The target is a helix-turn-helix transcriptional regulator from Zoogloea, possibly a single domain of it, and the binder is a nanobody. All structures and binding outcomes here are predictions from modelled complexes, not measurements.

Target sequence: MWEDRIVCRLRNSSYRRRNGLDAAAAFGKVLRRLRRQRGLTQEQLGLESDLRRTYVSVLELGRQQPSLTTILKLAAALGEPPGALVDLAADELRRGHHKPRQS

Starting nanobody: EVQLVESGGGVVQPGGSLRLSCAASGSIFNARVMAWYRQAPGKQRELVALIFRRGYTNSADSVKGRFTISRVNAKDTVYLQMNSLRPEDTALYYCYMFRLSSSSAEFYWGQGTLVTVSS

Modelled complex:
């Protein structure tokens, strides 16, 4: 009985901390935003960047971090400079850190 | 090796039109994406319009309906038809092309062509 409650508290605490600093989630938000701004489906972006549509979906959901090569392919396919997606992802992380939970 | 050469910039009155062009030098480049960016003094470079090899296009909201991007794949050439020009369109316009090789993404920028819209 009490062990289940202890495990639940520990899982909840650890889960919250990891979610607050996830660079993969920030990248995924940026990727989806830019793709939609360009009027592309996930399949079309995959074709232009030589990536599978399902992998584009995984990246947008923040489930995996992209390799450097993948970042470069996506930036180019979106008509962005090589480092633009990284800069924008860093901005997303800063926006989350600029408004931390109240002290 | 590969150079992008822009042309077509100049001085025009508000409401006027210009056509920018940009060609890649060298053998068949076969860009996946071609685009135009612009940078006004004191501002960040911004995307104006892009076009994919398969023909999809996208334009910034600020130029939608006034600017039209097009490309000729056999010539590795991209164009920007700029109509109903406004003073806020004054900027240095850069050509951008992306080519994907088996092991790398290749990004190319032109030197820029100046567009001045003056009253």
């Amino acid at each position: 009985m009490w062990e289940d409650r202890i495990v639940c508290r520990l899982r909840n605490s650890s889960y919250r901390r990891r979610n607050g600093l996830d660079a993969a989630a920030a990248f995924g938000k940026v990727l989806r935003r830019l793709r939609r701004q360009r009027g592309l489906t996930q399949e079309q972006l995959g074709l232009e960047s030589d990536l599978r549509r399902t992998y584009v979906s995984v990246l947008e959901l923040g489930r995996q971090q992209p390799s450097l090569t993948t970042i470069l392919k996506l930036a180019a396919a979106l008509g962005e400079p090589p480092g633009a997606l990284v800069d924008l992802a860093a901005d997303e992380l800063r926006r989350g850190h600029h408004k931390p939970r109240q002290s | 090796e590969v150079q992008l050469v822009e042309s077509g910039g100049g001085v025009v009155q508000p409401g006027g039109s210009l056509r920018l062009s940009c060609a890649a030098s060298g053998s068949i480049f076969n860009a996946r994406v071609m685009a135009w960016y612009r940078q006004a003094p004191g501002k960040q470079r911004e995307l104006v319009a892009l076009i994919f090899r398969r023909g999809y296009t996208n334009s910034a909201d600020s130029v939608k309906g006034r600017f039209t991007i097009s490309r000729v794949n056999a010539k590795d050439t991209v164009y920007l038809q700029m109509n109903s020009l406004r003073p806020e369109d004054t900027a240095l316009y850069y050509c951008y092309m992306f080519r994907l090789s088996s092991s790398s993404a290749e990004f190319y920028w032109g030197q820029g062509t100046l567009v001045t819209v003056s009253s």

The site combines helical residues, including Arg38, Gln44, Leu47, Glu48, Leu72, Lys73, Ala76 and Pro82, with loop residues such as Leu40, Gly79, Glu80 and Pro81. Numbering is sequential along each chain and follows no antibody scheme. Each variant is made from and compared with the baseline, the best design so far.

## Variant 1: position 96

Replacing tyrosine 96 with leucine in CDR3 reduces predicted binding. Neither the starting design nor this variant docks reliably, so contacts cannot explain the loss.

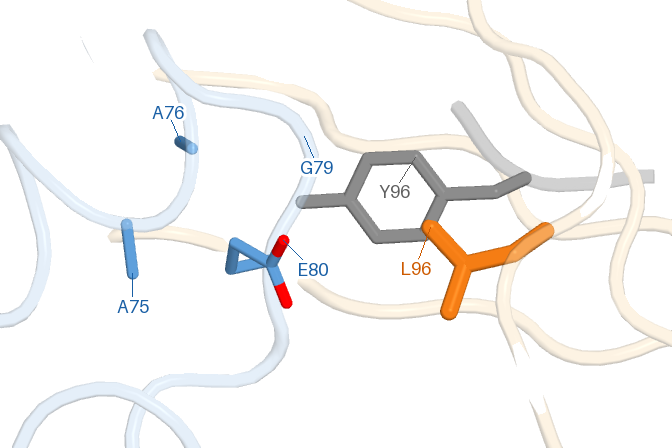
Tyrosine 96 to leucine, with the old side chain gray, the new one orange, and target Ala75, Ala76, Gly79 and Glu80 blue. Here and below, any dashes link polar atoms that lie close in one sampled model; the description keeps to bonds found in a majority of the models.

## Variant 2: position 54

With arginine 54 to tyrosine in CDR2, the nanobody is less likely to bind, by the model. A positive charge gives way to an aromatic ring, but neither has identifiable partners.

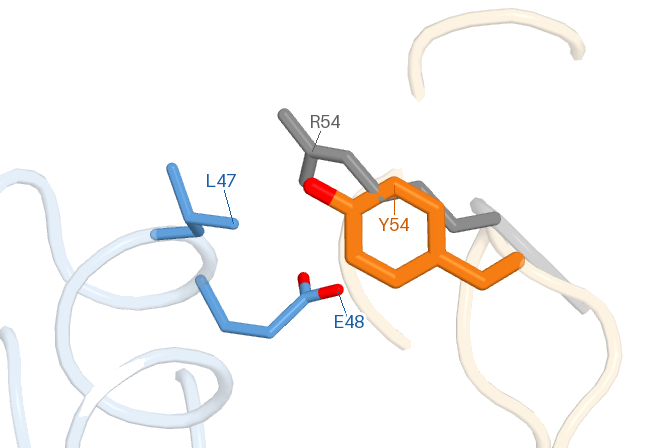
Arginine 54 to tyrosine, with target Leu47 and Glu48.

## Variant 3: positions 33, 98 and 100

Valine 33 to glutamate in CDR1 joins phenylalanine 98 to leucine and leucine 100 to glutamine in CDR3. Predicted binding is reduced. Lost hydrophobic surface may matter, but placement is uncertain and the effects are inseparable.

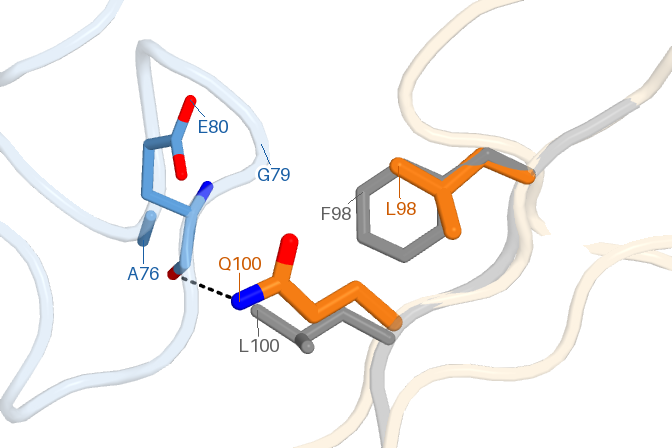
Leucine 100 to glutamine and phenylalanine 98 to leucine, with target Ala76, Gly79 and Glu80, the old binder overlaid on the new pose.

## Variant 4: position 56

Tyrosine 56 to threonine in CDR2 leaves predicted binding essentially unchanged. The ring seems dispensable here, although docking is unresolved with either residue.

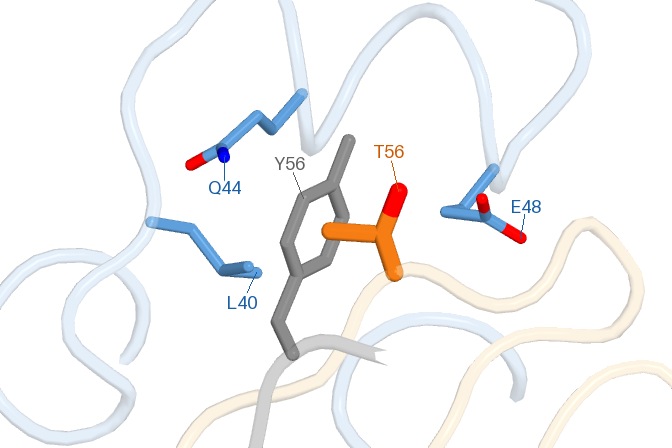
Tyrosine 56 to threonine, with target Leu40, Gln44 and Glu48.

## Variant 5: positions 58, 96 and 98

Asparagine 58 to serine in CDR2, combined with tyrosine 96 to isoleucine and phenylalanine 98 to aspartate in CDR3, reduces predicted binding. Two aromatic rings go and a charge arrives, but no dependable contacts show which matters.

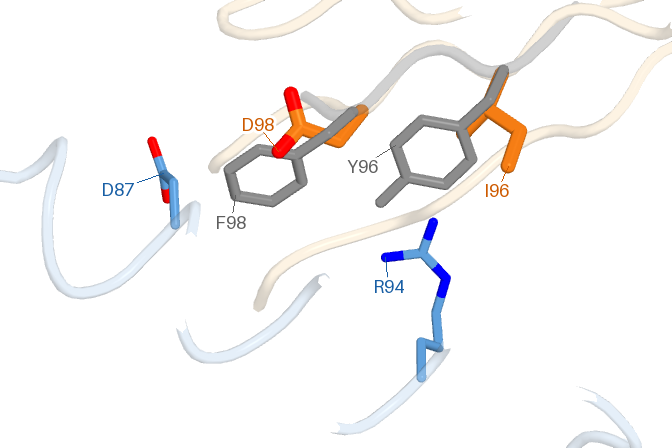
Phenylalanine 98 to aspartate and tyrosine 96 to isoleucine, with target Asp87 and Arg94, the old binder overlaid on the new pose.

## Variant 6: position 32

Changing arginine 32 to isoleucine in CDR1 makes binding less likely, by the model. The complex is too uncertain to suggest why.

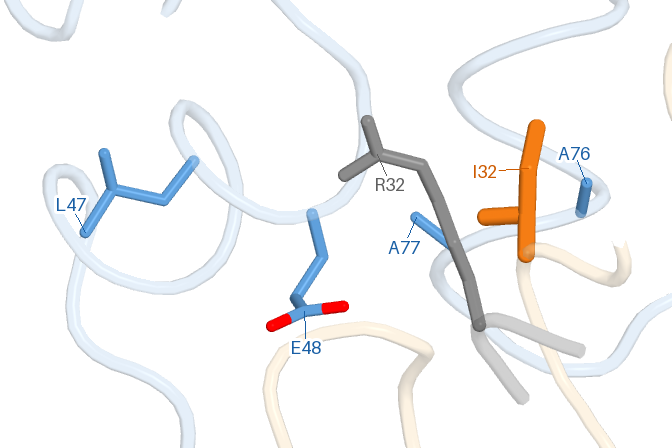
Arginine 32 to isoleucine, with target Leu47, Glu48, Ala76 and Ala77.

## Variant 7: position 52

Phenylalanine 52 to lysine in CDR2 reduces predicted binding. A flexible cation replaces a hydrophobic ring, again without a trustworthy placement to interpret. The starting design remains the baseline.

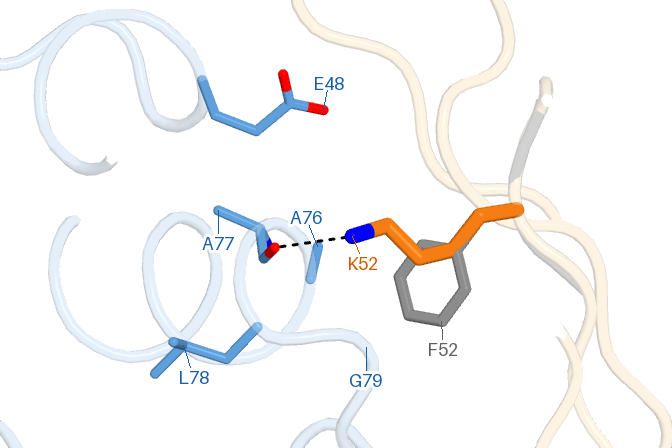
Phenylalanine 52 to lysine, with target Glu48 and Ala76 through Gly79, the old binder overlaid on the new pose.

## Variant 8: positions 32, 56 and 107

Arginine 32 to asparagine, tyrosine 56 to leucine and phenylalanine 107 to isoleucine alter CDR1, CDR2 and CDR3 respectively. The modelled interface improves greatly, and all three enter the baseline.

The nanobody now has a defined position: its Asn32 rests against target Ala76, Leu56 against target Gln44, and Ile107 against target Pro82. Each new side chain is smaller, which may let the loops settle closer, but no single replacement can take the credit.

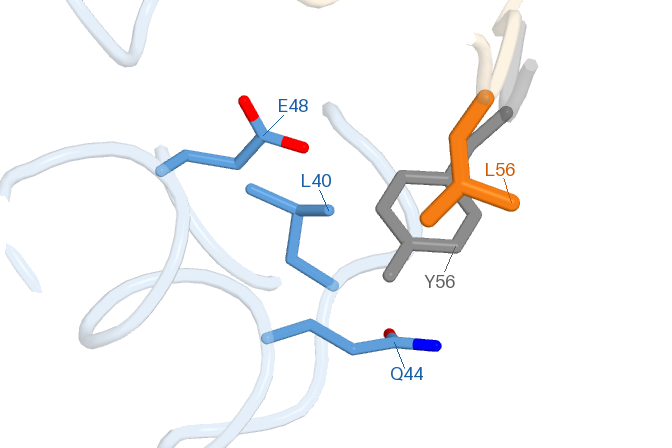
Tyrosine 56 to leucine, with target Leu40, Gln44 and Glu48.

## Variant 9: position 105

With alanine 105 to valine in CDR3, predicted binding is improved. Alanine has no consistent partner, whereas valine grazes target Leu72. The added methyl groups plausibly extend the hydrophobic contact, though so light a touch may not be the whole explanation. Val105 is carried forward.

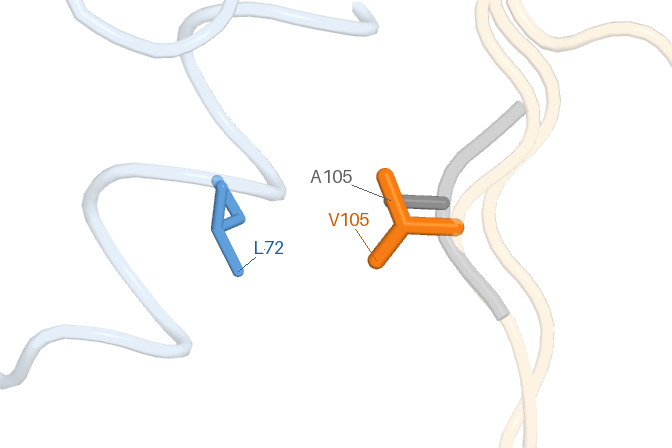
Alanine 105 to valine, with target Leu72.

## Variant 10: position 32

Asparagine 32 to aspartate in CDR1 sharply reduces predicted binding. Asparagine lies against target Ala76, while aspartate leaves the docking unresolved. Their shapes are similar, so charge is the likely cause: a carboxylate is costly to bury against alanine.

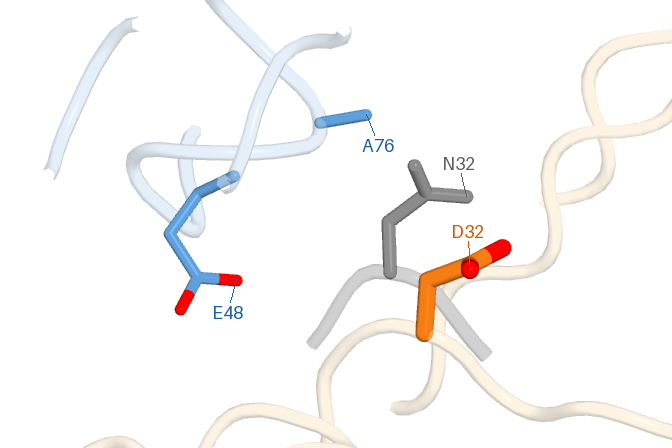
Asparagine 32 to aspartate, overlaid on the earlier design's pose, with target Glu48 and Ala76.

## Variant 11: positions 53, 96 and 100

Arginine 53 to asparagine in CDR2 accompanies tyrosine 96 to aspartate and leucine 100 to alanine in CDR3. The modelled interface deteriorates severely.

In the baseline, binder Arg53 forms a salt bridge with target Asp50 and hydrogen bonds to the target's Leu47 backbone and, through its own backbone, to Glu48. Binder Tyr96 covers target Gly79 and Glu80, hydrogen bonding to the latter's backbone, while binder Leu100 meets target Leu72 and Lys73. The variant has no reliable placement, and any of the replacements could be responsible.

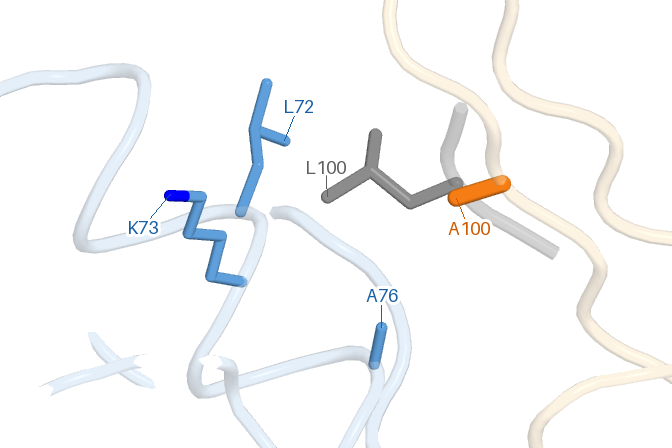
Leucine 100 to alanine, overlaid on the earlier design's pose, with target Leu72, Lys73 and Ala76.

## Variant 12: position 107

Isoleucine 107 to leucine in CDR3 makes the nanobody far less likely to bind, by the model. Both isomers contact target Pro82, so the contacts do not explain the drop. Isoleucine's branching near the backbone may help shape the loop.

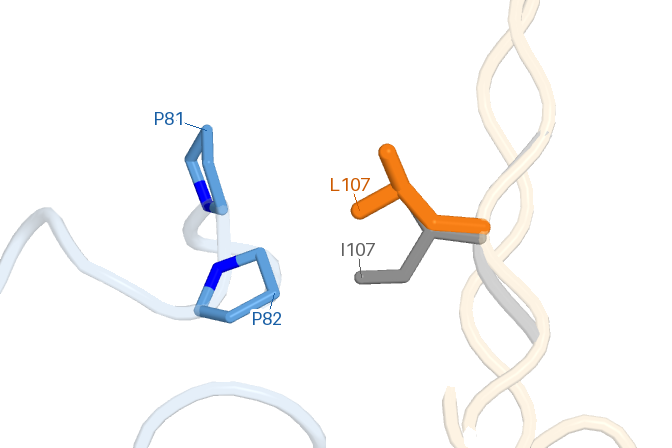
Isoleucine 107 to leucine, with target Pro81 and Pro82.

## Variant 13: position 98

After phenylalanine 98 to asparagine in CDR3, predicted binding is greatly reduced. The ring sits against target Ala76 and Pro82, and without it the binding orientation becomes uncertain. A small polar amide probably covers these nonpolar residues poorly.

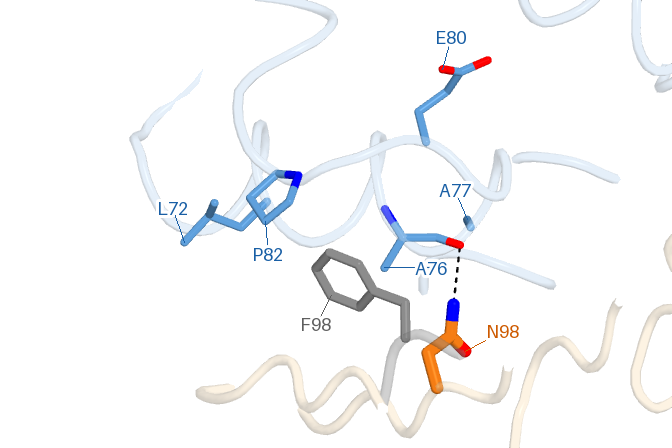
Phenylalanine 98 to asparagine, with target Leu72, Ala76, Glu80 and Pro82.

## Variant 14: position 96

Tyrosine 96 to arginine in CDR3 improves predicted binding, and Arg96 joins the baseline. Tyrosine's packing against target Gly79 and Glu80 and its hydrogen bond to the Glu80 backbone disappear, while arginine only brushes target Pro81.

Elsewhere, binder Phe98 leaves target Ala76 and gains Gly79, Glu80 and Pro81. In the nanobody framework, Tyr37 loses its hydrogen bond to the target's Gly79 backbone, and binder Leu47 parts from target Arg38. The benefit may come from this rearrangement, with Phe98 taking over the loop that tyrosine vacates, since arginine itself shows no salt bridge.

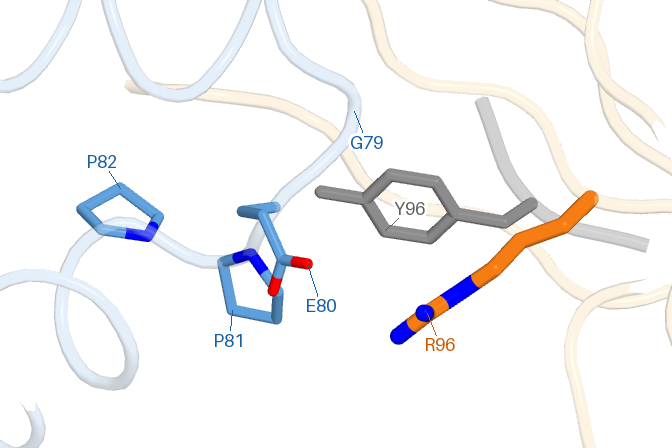
Tyrosine 96 to arginine, with target Gly79, Glu80, Pro81 and Pro82.

## Variant 15: positions 53, 56 and 107

Arginine 53 to glutamate and leucine 56 to glycine in CDR2 come with isoleucine 107 to valine in CDR3. Binding is much less likely, by the model. In the baseline, the backbone of binder Arg53 hydrogen bonds to target Glu48, while Leu56 and Ile107 meet target Gln44 and Pro81 respectively. The variant finds no clear position, perhaps through repulsion from Glu48, lost packing, or both.

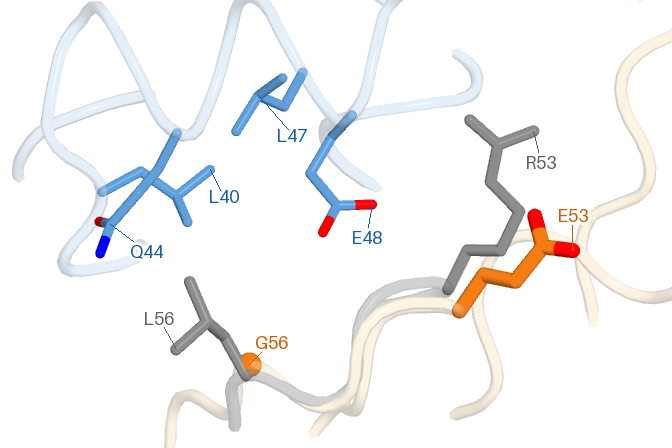
Arginine 53 to glutamate and leucine 56 to glycine, overlaid on the earlier design's pose, with target Leu40, Gln44, Leu47 and Glu48.

## Variant 16: position 52

With phenylalanine 52 to glycine in CDR2, the modelled interface deteriorates drastically. The ring spans target Arg38, Leu40 and Glu48, and the variant no longer docks convincingly. Glycine probably leaves a gap and loosens the loop.

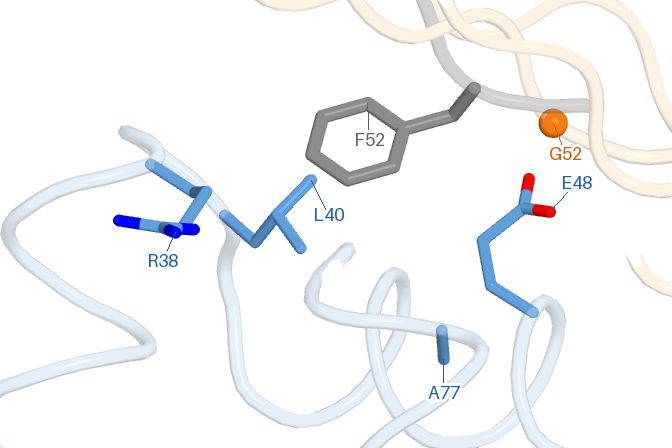
Phenylalanine 52 to glycine, with target Arg38, Leu40, Glu48 and Ala77.

## Variant 17: positions 50, 58 and 100

Leucine 50 to valine and asparagine 58 to alanine in CDR2, together with leucine 100 to isoleucine in CDR3, greatly reduce predicted binding. Binder Leu50 and Asn58 both lean on target Arg38, with Asn58 also hydrogen bonding to its backbone, and binder Leu100 contacts target Leu72 and Lys73. The variant's placement is uncertain. Shorter reach, the missing amide or altered branching could each contribute.

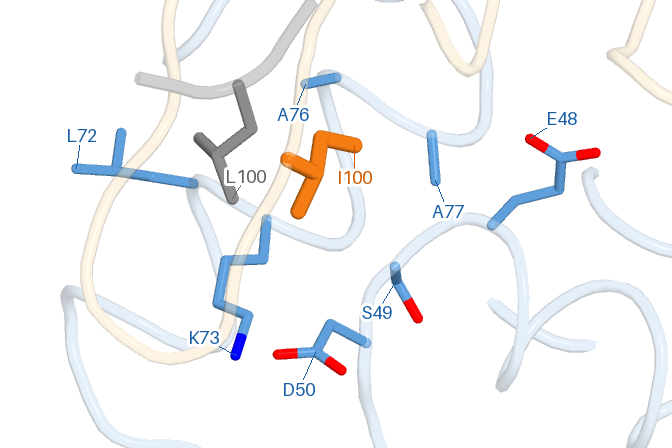
Leucine 100 to isoleucine, with target residues including Leu72, Lys73 and Ala76.

## The resulting design

The best design carries Asn32, Leu56, Arg96, Val105 and Ile107. Its predicted binding is greatly improved over the start, and its interface is modelled with confidence.

Final sequence: EVQLVESGGGVVQPGGSLRLSCAASGSIFNANVMAWYRQAPGKQRELVALIFRRGLTNSADSVKGRFTISRVNAKDTVYLQMNSLRPEDTALYYCRMFRLSSSSVEIYWGQGTLVTVSS

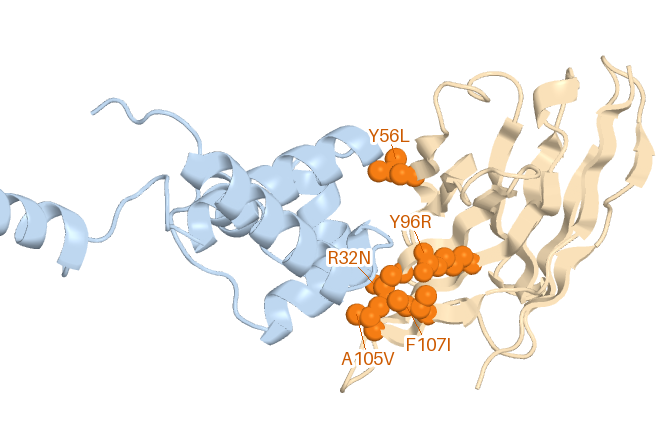
The final complex, with the target pale blue, the binder pale orange, and side chains that differ from the start as orange spheres.

## What this target wants

The predictions favor a hydrophobic CDR3 face over the target's stretch from Leu72 to Pro82. Aromatic Phe98 covers target Gly79, Glu80 and Pro81, Leu100 meets target Leu72 and Lys73, Val105 now sits against target Leu72, Ala76 and Pro82, and Ile107 contacts target Pro81. Arginine is preferred at binder position 96, apparently indirectly. In CDR1, compact neutral residues fit, with Asn32 on target Ala76 and Val33 on target Gly79.

In CDR2, the favored design combines packing with hydrogen bonds involving backbone atoms. Phe52 bridges target Arg38, Leu40 and Glu48, Leu50 and the Asn58 amide engage target Arg38, and Leu56 lies against target Gln44. The backbones of binder Arg53 and Arg54 bond to target Glu48.

The predictions argue against aspartate at binder position 32, leucine at 107, and loss of the aromatic ring at 52 or 98. Replacements at 33, 50, 53, 58 and 100 are tested only in combination, so the case for keeping each is less certain.